Mutating a minibinder against a DUF4375 domain-containing protein

The target was a DUF4375 domain-containing protein from Cryomorphaceae.

Target sequence: MITLFGRKKLTENTIANIFVNSLVDLVDKGFEDVAELIRTDPSFVRSPQIDPNNSDPFLLILVAGNISYIPKYFNSGQDRRIIELSMEKLANMYDMEKLEFATLVKEYKTLMTRLNHPSKNTLYAMSKAVFAKYNLNEFQEEYFRDLNTPNPIFLKKMNEIMEHFIWNWEAFFDKYKVSS

Starting binder: MLFFSSRKKRREVREAMMREDADDDDDDLTEDDFLFFIFEFFSSKSRDEFPRFFLRALLRFLFE

The two are predicted to dock like this:
């Protein structure tokens, strides 16, 4: 491909730095707006009580979701190293031991799989996890609240929001390649 | 609360990581670089449907 001859080479460590820091920075600067969009959504009969400073569950959902895409875009071995580097860097940024942070991410992945069953769509899993982790059911109209099921109109909107928090490795590898 | 780190502490750790990666002539580690990374690699085909959200995130990124 012609683009392969013009791409800047980056080490795995630098790629992990860029990915992790871009994600954390987007969450730190963007979650308040996401919370506002949720609080004002007409699908709720009462405004959801989301603390705009409590982005921790949202971050973990995004980490779990974004990591699931990595094996598709990296060679075997590279994918494991990028994930490991990412866990180390995230743990450091959040002042937590690496194994402890990785355990939290695994717990969130397990929850997301359960909530999304039988669907395997990672985007839907992330949206359903936001709905569950921020207790949005209690603010829905009685029909959906009694079913404990997200309003499909809201879920579609949540999917559109979450899409902005998925790292596009195809676009990334149009511009960069892994140094070997 | 799951994490005890503040946004300020996380920003400091990020800057240390970026200094570690910086070399003498190629600089991927400025605020402008992260605006580029977010715009290029987190944008989606739904971008036109969320212009205010995306713009607000970028403005907070620029002024924080």
């Amino acid at each position: 491909m012609i683009t392969l001859f013009g791409r800047k080479k980056l080490t795995e460590n630098t790629i992990a730095n860029i990915f992790v820091n871009s994600l954390v920075d987007l969450v730190d600067k963007g979650f308040e707006d996401v919370a506002e969009l949720i609080r004002t959504d007409p699908s709720f009969v009462r405004s959801p009580q989301i603390d705009p400073n409590n982005s921790d569950p949202f971050l973990l959902i995004l980490v779990a979701g974004n990591i699931s895409y990595i094996p598709k875009y990296f060679n075997s071995g590279q994918d494991r190293r990028i994930i490991e580097l990412s866990m180390e860097k995230l743990a450091n940024m959040y002042d937590m031991e690496k194994l402890e942070f990785a355990t939290l991410v695994k717990e969130y992945k397990t929850l997301m799989t359960r909530l999304n069953h039988p669907s395997k769509n990672t985007l839907y899993a992330m949206s359903k996890a936001v709905f569950a982790k921020y207790n949005l059911n209690e603010f829905q109209e009685e029909y959906f609240r009694d079913l404990n099921t997200p309003n499909p109109i809201f879920l579609k909107k949540m999917n559109e929001i979450m899409e902005h928090f998925i790292w596009n490795w195809e676009a990334f590898f149009d511009k960069y390649k892994v140094s070997s | 609360m799951l994490f005890f780190s503040s946004r300020k502490k996380r920003r400091e750790v990020r800057e240390a990581m970026m200094r570690e990666d910086a070399d003498d002539d190629d600089d991927d580690l400025t605020e402008d670089d992260f605006l580029f990374f977010i715009f290029e690699f987190f944008s989606s085909k739904s971008r036109d449907e969320f212009p205010r959200f995306f713009l607000r995130a970028l403005l907070r990124f620029l002024f924080e």

Every structure here was modeled, and every binding outcome is a prediction from those models rather than a measurement.

The first candidate changed binder phenylalanine 42 to glutamate and serine 44 to glycine. Phe42 had nestled among target residues including Leu23, Leu26, Phe165 and Trp167, while Ser44 lay against target Glu163. The pair was flagged as probably looser than the starting design. No reliable binding arrangement emerged, perhaps because a charge is costly to bury in so nonpolar a pocket.

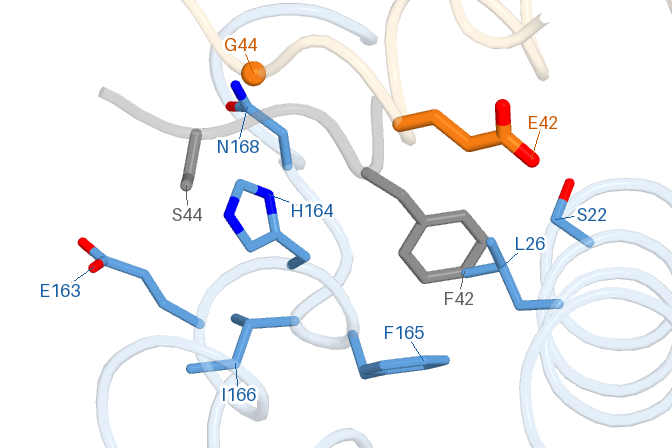
Phenylalanine 42 to glutamate and serine 44 to glycine near target Leu26, Glu163 and Phe165, with old side chains gray, new ones orange and target residues blue. In every panel, a dashed line is a polar contact in that particular model; the text counts only contacts that most of the models share.

Next came phenylalanine 3 to glutamine and phenylalanine 34 to tyrosine. Phe3 had covered target Asp56, Leu59, Leu60, Tyr94, Met96 and Phe101, and Phe34 had rested on target Asn21 and Ser22. The computed call was that binding stayed flat. Gln3 only grazed the target, while Tyr34 met target Ile18 and Asn21. The contacts do not explain why losing so much nonpolar packing cost so little.

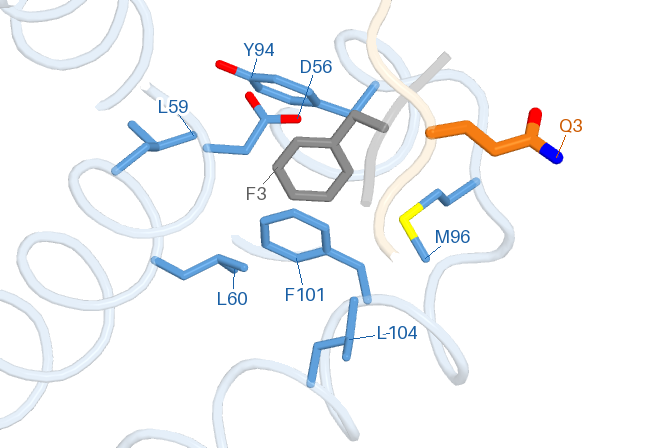
Phenylalanine 3 to glutamine beside target Leu59, Leu60, Tyr94 and Phe101.

The third candidate combined leucine 2 to alanine, arginine 56 to methionine and glutamate 64 to tryptophan. The old residues had respectively touched target Asp56, formed a salt bridge with target Asp33 and leaned on target Lys29. The predicted effect on binding was neutral. Ala2 lost contact, Met56 scarcely reached Asp33 and Trp64 stayed against Lys29, suggesting that these positions contributed little or that their effects canceled.

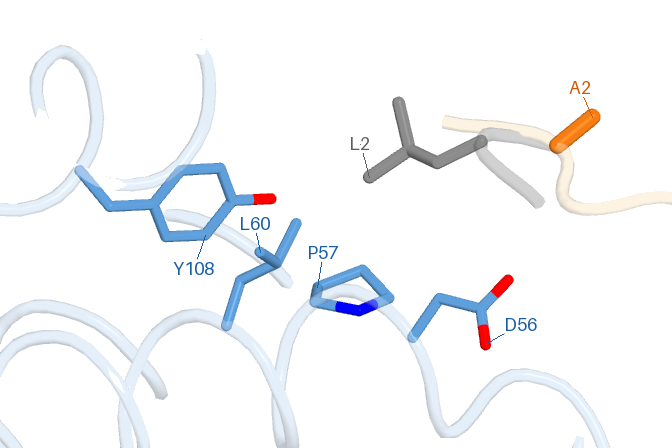
Leucine 2 to alanine near target Asp56, Pro57 and Leu60.

Isoleucine 38 to leucine, glutamate 40 to isoleucine and phenylalanine 42 to leucine followed. Ile38 had touched target Leu26, Glu40 had skimmed target Ala171 and Lys175, and Phe42 had occupied its pocket. In the model, this variant engaged the target about as strongly as the working design, still the starting sequence. The binder shifted, leaving both leucines without steady partners and setting Ile40 against target Trp167, Asn168 and Phe172. That new packing may have offset the loss.

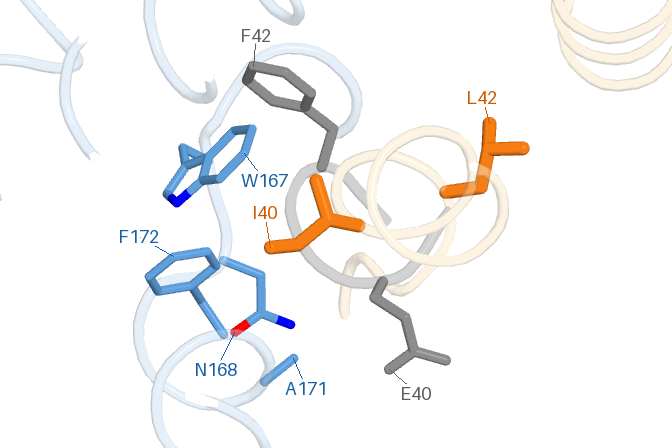
Phenylalanine 42 to leucine and glutamate 40 to isoleucine near target Trp167 and Phe172, with the old binder laid onto the new pose.

The fifth candidate carried valine 13 to lysine, arginine 14 to lysine and serine 43 to glycine. In the first helix, Val13 had touched target Asn92 and Met93, and Arg14 had paired with target Asp25 while lying near the like-charged target Lys29. The loop residue Ser43 had no steady partner. Following these mutations, the complex was predicted to be far more stable, and this became the working design. Lys13 kept the packing, hydrogen-bonded to the Asn92 backbone and formed a salt bridge with target Asp95. Lys14 held Asp25 without the close approach to Lys29, and Gly43 brushed target His164. Better charge matching plausibly helped, though no mutation was isolated.

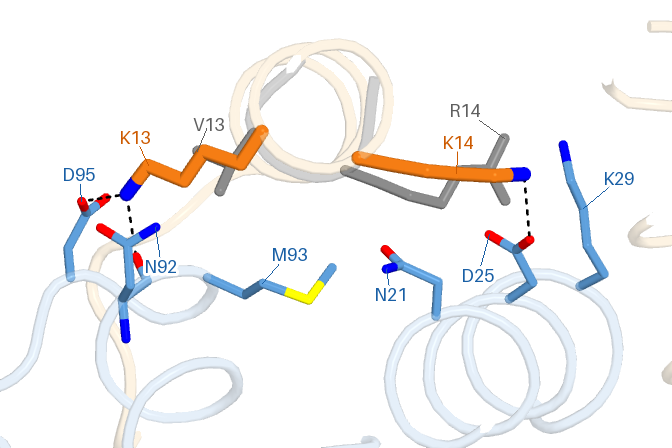
Arginine 14 to lysine and valine 13 to lysine with target Asp25, Lys29, Asn92 and Asp95.

Then came arginine 60 to lysine, in the third helix. Arg60 had bonded to the backbone of target Lys29 and paired with target Asp33. Relative to the working design, predicted affinity was neither raised nor lowered. Lys60 kept those contacts and also reached target Glu32, so either positive side chain seemed to suit this acidic spot.

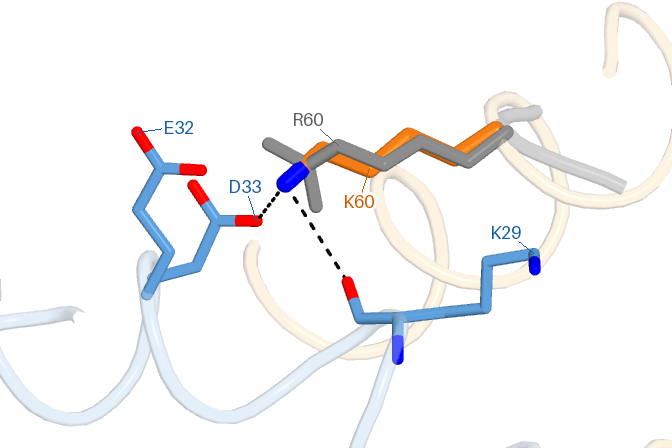
Arginine 60 to lysine facing target Lys29, Glu32 and Asp33.

The seventh candidate changed glutamate 20 to histidine and phenylalanine 37 to leucine. Glu20 had hydrogen-bonded to target Asn13 and Asn17 and paired with target Lys89, while Phe37 lay on target Ile18. It was flagged as probably far looser than the working design. The model could not place the binder with confidence, and either the lost charge or the smaller nonpolar surface could have been responsible.

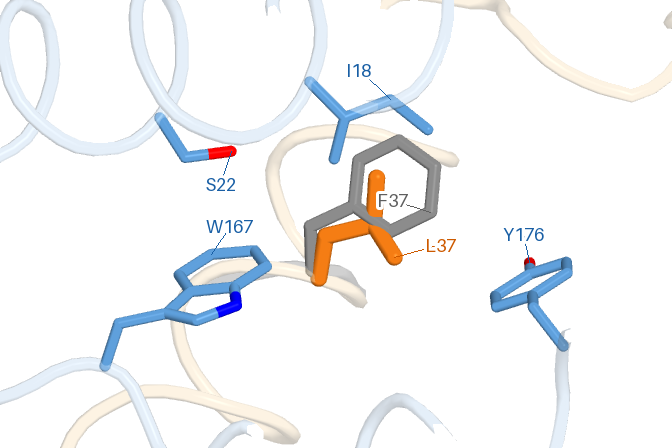
Phenylalanine 37 to leucine near target Ile18, Trp167 and Tyr176.

Aspartate 21 to glycine was tried alone. Asp21 had hydrogen-bonded to target Thr14 and Asn17. The computed call was that binding went up, and the mutation joined the working design. Gly21 hardly reached Thr14, but the backbone of binder Met17 gained a hydrogen bond to Asn17. Removing the side chain may have let the helix settle more comfortably.

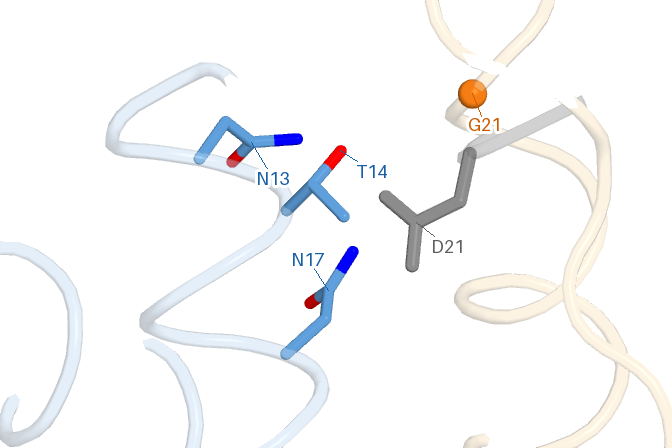
Aspartate 21 to glycine beside target Asn13, Thr14 and Asn17.

The ninth candidate paired alanine 57 to isoleucine with arginine 60 to lysine. Ala57 had touched target Lys29, and Arg60 had engaged target Lys29, Glu32 and Asp33. Judged against the working design, the predicted effect was an improvement, and both were carried forward. Ile57 lay over target Gly30 and Asp33, while Lys60 reproduced the arginine's contacts. Binder Phe54 and Phe61 gained packing as Phe53 lost some. Since Lys60 alone had been neutral earlier, the likelier cause was isoleucine filling space that alanine had left open.

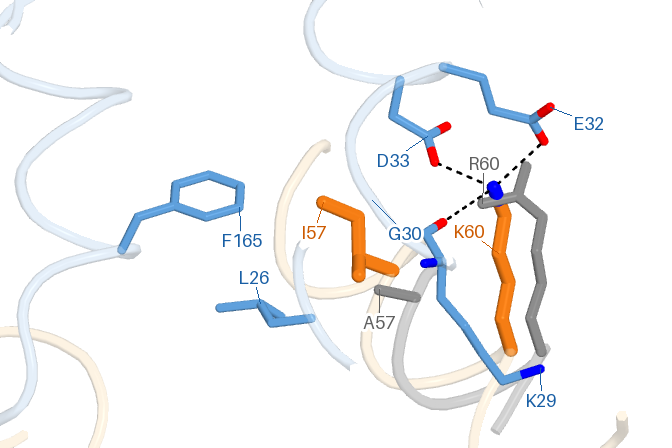
Arginine 60 to lysine and alanine 57 to isoleucine with target Lys29, Gly30, Glu32 and Asp33.

Methionine 17 to tyrosine, aspartate 25 to serine and phenylalanine 34 to tyrosine came next. Met17 had lain against target Asn17, Lys89 and Met93, binder Asp25 had no steady partner, and Phe34 had covered target Ile18, Asn21 and Ser22. This variant was modeled as engaging the target far less strongly than the working design. Tyr34 kept its neighbors and Ser25 remained free, but Tyr17 lost contact, and binder Leu2 and Phe3 lost their bonds to target Asp56. A rigid ring may have fitted poorly where flexible methionine had been.

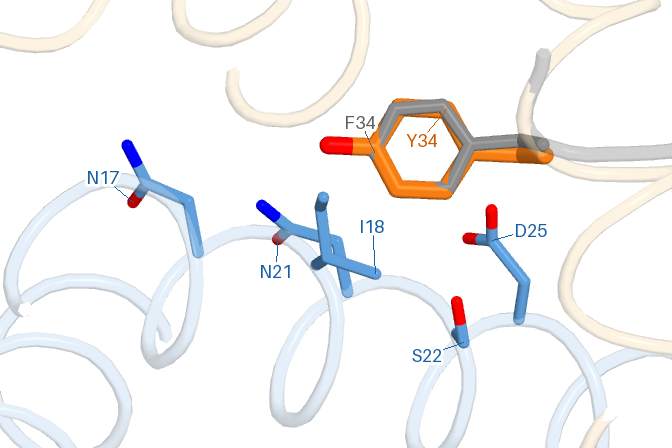
Phenylalanine 34 to tyrosine near target Ile18, Asn21 and Ser22.

The eleventh candidate changed phenylalanine 3 to leucine, on the nonpolar patch around target Leu60, and aspartate 25 to serine, in the loop without a steady partner. With these mutations the complex was predicted to be less stable. Leu3 retained target Asp56, Tyr94 and Phe101 but missed Leu59, Leu60 and Met96, and Ser25 found no partner. Reduced coverage may have mattered, but glutamine had been tolerated here in an earlier setting, so Ser25 could also have contributed.

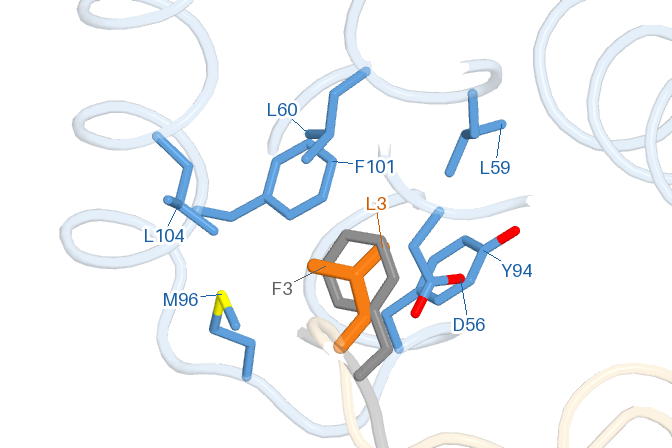
Phenylalanine 3 to leucine among target Leu59, Leu60, Tyr94 and Phe101.

Arginine 7 to lysine, glutamate 40 to aspartate and phenylalanine 53 to tyrosine were then combined. Arg7 had bonded to the backbone of target Asp28, Glu40 had grazed target Ala171, and Phe53 had rested against target Leu37, Ile161 and His164. Relative to the working design, predicted affinity was lowered. Lys7 kept its bond, Asp40 paired with target Lys175, and Tyr53 bonded to the Ile161 backbone but left His164. Binder Lys45 lost its salt bridge to target Asp174. The new polar contacts apparently did not repay the losses.

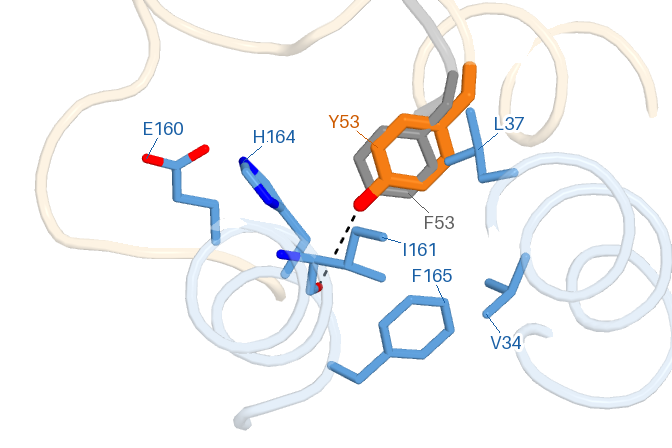
Phenylalanine 53 to tyrosine near target Leu37, Ile161 and His164.

The thirteenth candidate had aspartate 25 to serine, in the loop, and phenylalanine 34 to tyrosine, over target Ile18, Asn21 and Ser22. It was flagged as probably looser than the working design. Tyr34 hydrogen-bonded to target Asn17 and Asn21 but left Ser22. Ser25 again made no steady contact, yet neighboring binder Asp26 lost its packing against target Thr11, hinting at a disturbed loop.

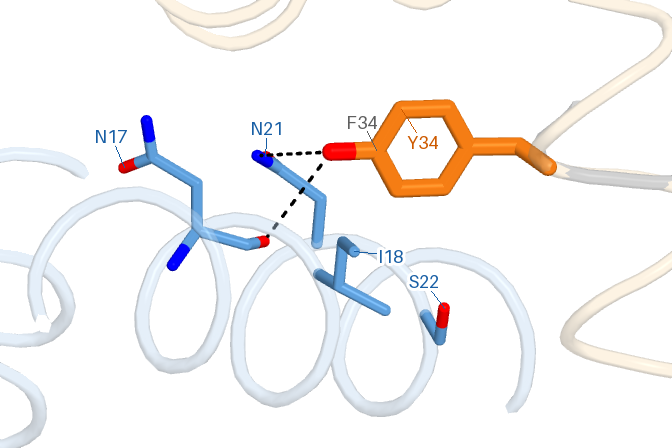
Phenylalanine 34 to tyrosine with target Asn17, Ile18 and Asn21.

Phenylalanine 3 to leucine was next paired with methionine 17 to tyrosine, replacing the residues on the target's Leu60 patch and beside its Lys89 and Met93. The computed call was that binding went sharply down. Leu3 only brushed target Asp56, Tyr17 touched only target Asn17, and binder Glu20 lost its salt bridge to Lys89. The tyrosine may have unseated the first helix.

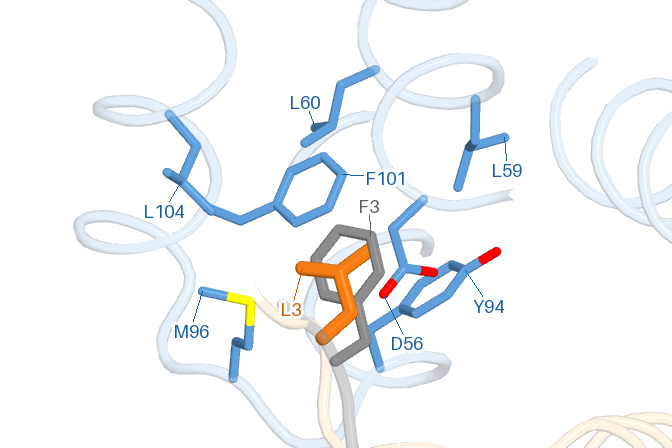
Phenylalanine 3 to leucine near target Asp56, Leu60 and Phe101.

The fifteenth candidate joined methionine 17 to tyrosine with phenylalanine 34 to tyrosine, at positions that had both flanked the target's Asn17 to Ser22 stretch. The predicted effect on binding was a large reduction. Tyr34 kept its packing and bonded to target Asn21, whereas Tyr17 bonded to Asn17 but again missed target Lys89 and Met93. Tyr17 had now accompanied a large drop with each set of partners, making it the likeliest cause, though it was never tried alone.

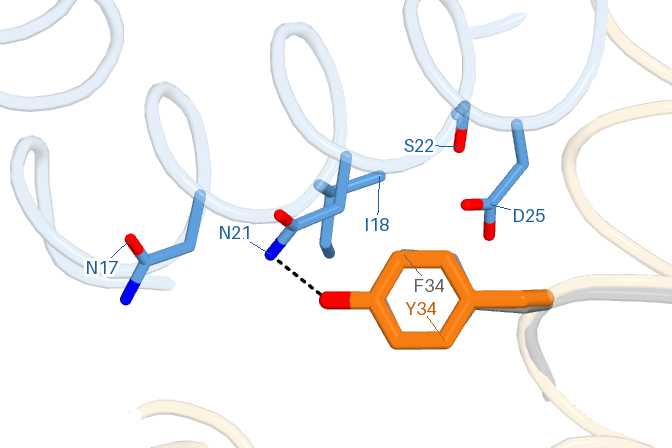
Phenylalanine 34 to tyrosine beside target Ile18, Asn21 and Ser22.

Phenylalanine 41 to glutamate and phenylalanine 42 to alanine followed. Phe41 had lain among target Trp167, Ala171, Phe172 and Tyr176, with Phe42 in the adjoining pocket. This variant was predicted to engage the target far less strongly than the working design. No dependable complex emerged, presumably because a charge and a methyl group could not replace the rings on this nonpolar surface.

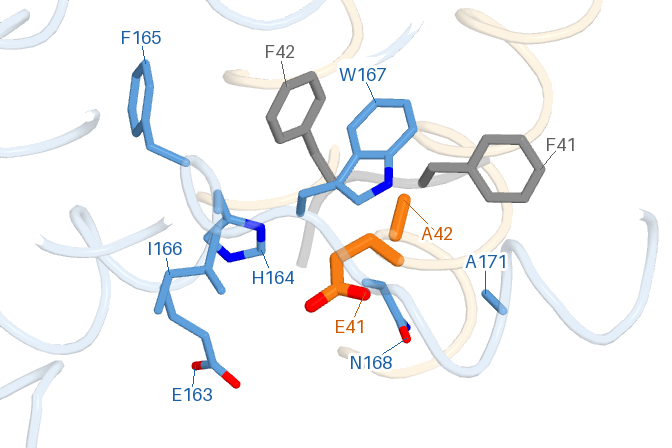
Phenylalanine 41 to glutamate and phenylalanine 42 to alanine near target Phe165, Trp167 and Ala171, with the variant laid onto the earlier design's pose.

The seventeenth candidate combined leucine 2 to lysine, serine 5 to isoleucine and phenylalanine 34 to leucine. Leu2 had touched target Asp56, Ser5 target Tyr94, and Phe34 target Ile18, Asn21 and Ser22. Following these mutations, the complex was predicted to be far less stable. Lys2 made no steady contact, Ile5 lay against Tyr94 and target Asp95, and Leu34 kept only Asn21. Thinner packing may have contributed, though the mutations could not be separated.

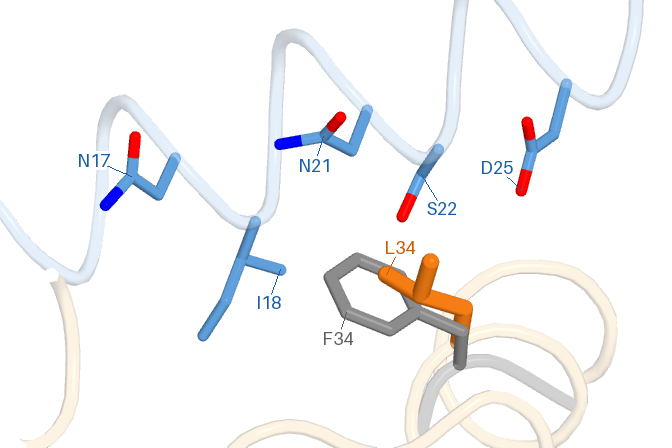
Phenylalanine 34 to leucine near target Ile18, Asn21 and Ser22.

The best design overall was the ninth candidate, predicted to bind far better than the start. It carried Lys13, Lys14, Gly21, Gly43, Ile57 and Lys60.

Final binder: MLFFSSRKKRREKKEAMMREGADDDDDDLTEDDFLFFIFEFFGSKSRDEFPRFFLRILLKFLFE

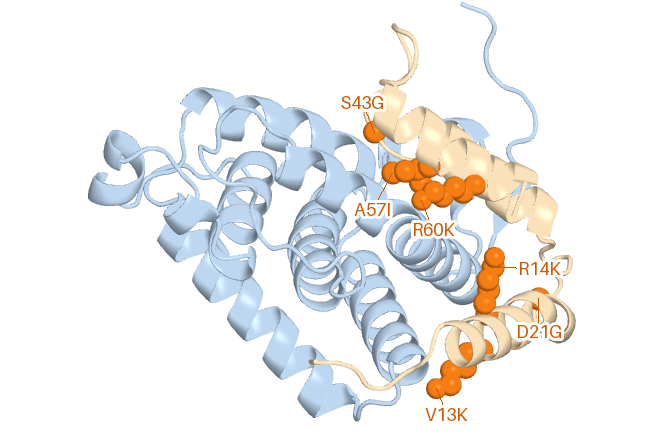
The whole final complex, with the target pale blue, the binder pale orange and side chains that differ from the start as orange spheres.

For this target, the predictions favored a broad nonpolar interface supported by matched charges. Binder Phe41 and Phe42 covered the surface around target Trp167, with Phe34 and Phe37 over target Ile18, Phe53 near target Ile161 and Phe3 on the target's Leu60 patch. The models favored flexible methionine at binder position 17, glycine at 21 and, most likely, a larger aliphatic side chain at 57. They also favored positive residues at binder positions 13, 14 and 60, facing target Asp95, Asp25 and Asp33, and keeping binder Glu20 opposite target Lys89.

Although most of the evidence came from combined mutations, the predictions argued against glutamate at binder position 41 or 42, tyrosine at 17, leucine at 34 or 37 and serine at 25. Extra hydrogen bonds did not by themselves bring better predicted binding, especially where packing was given up.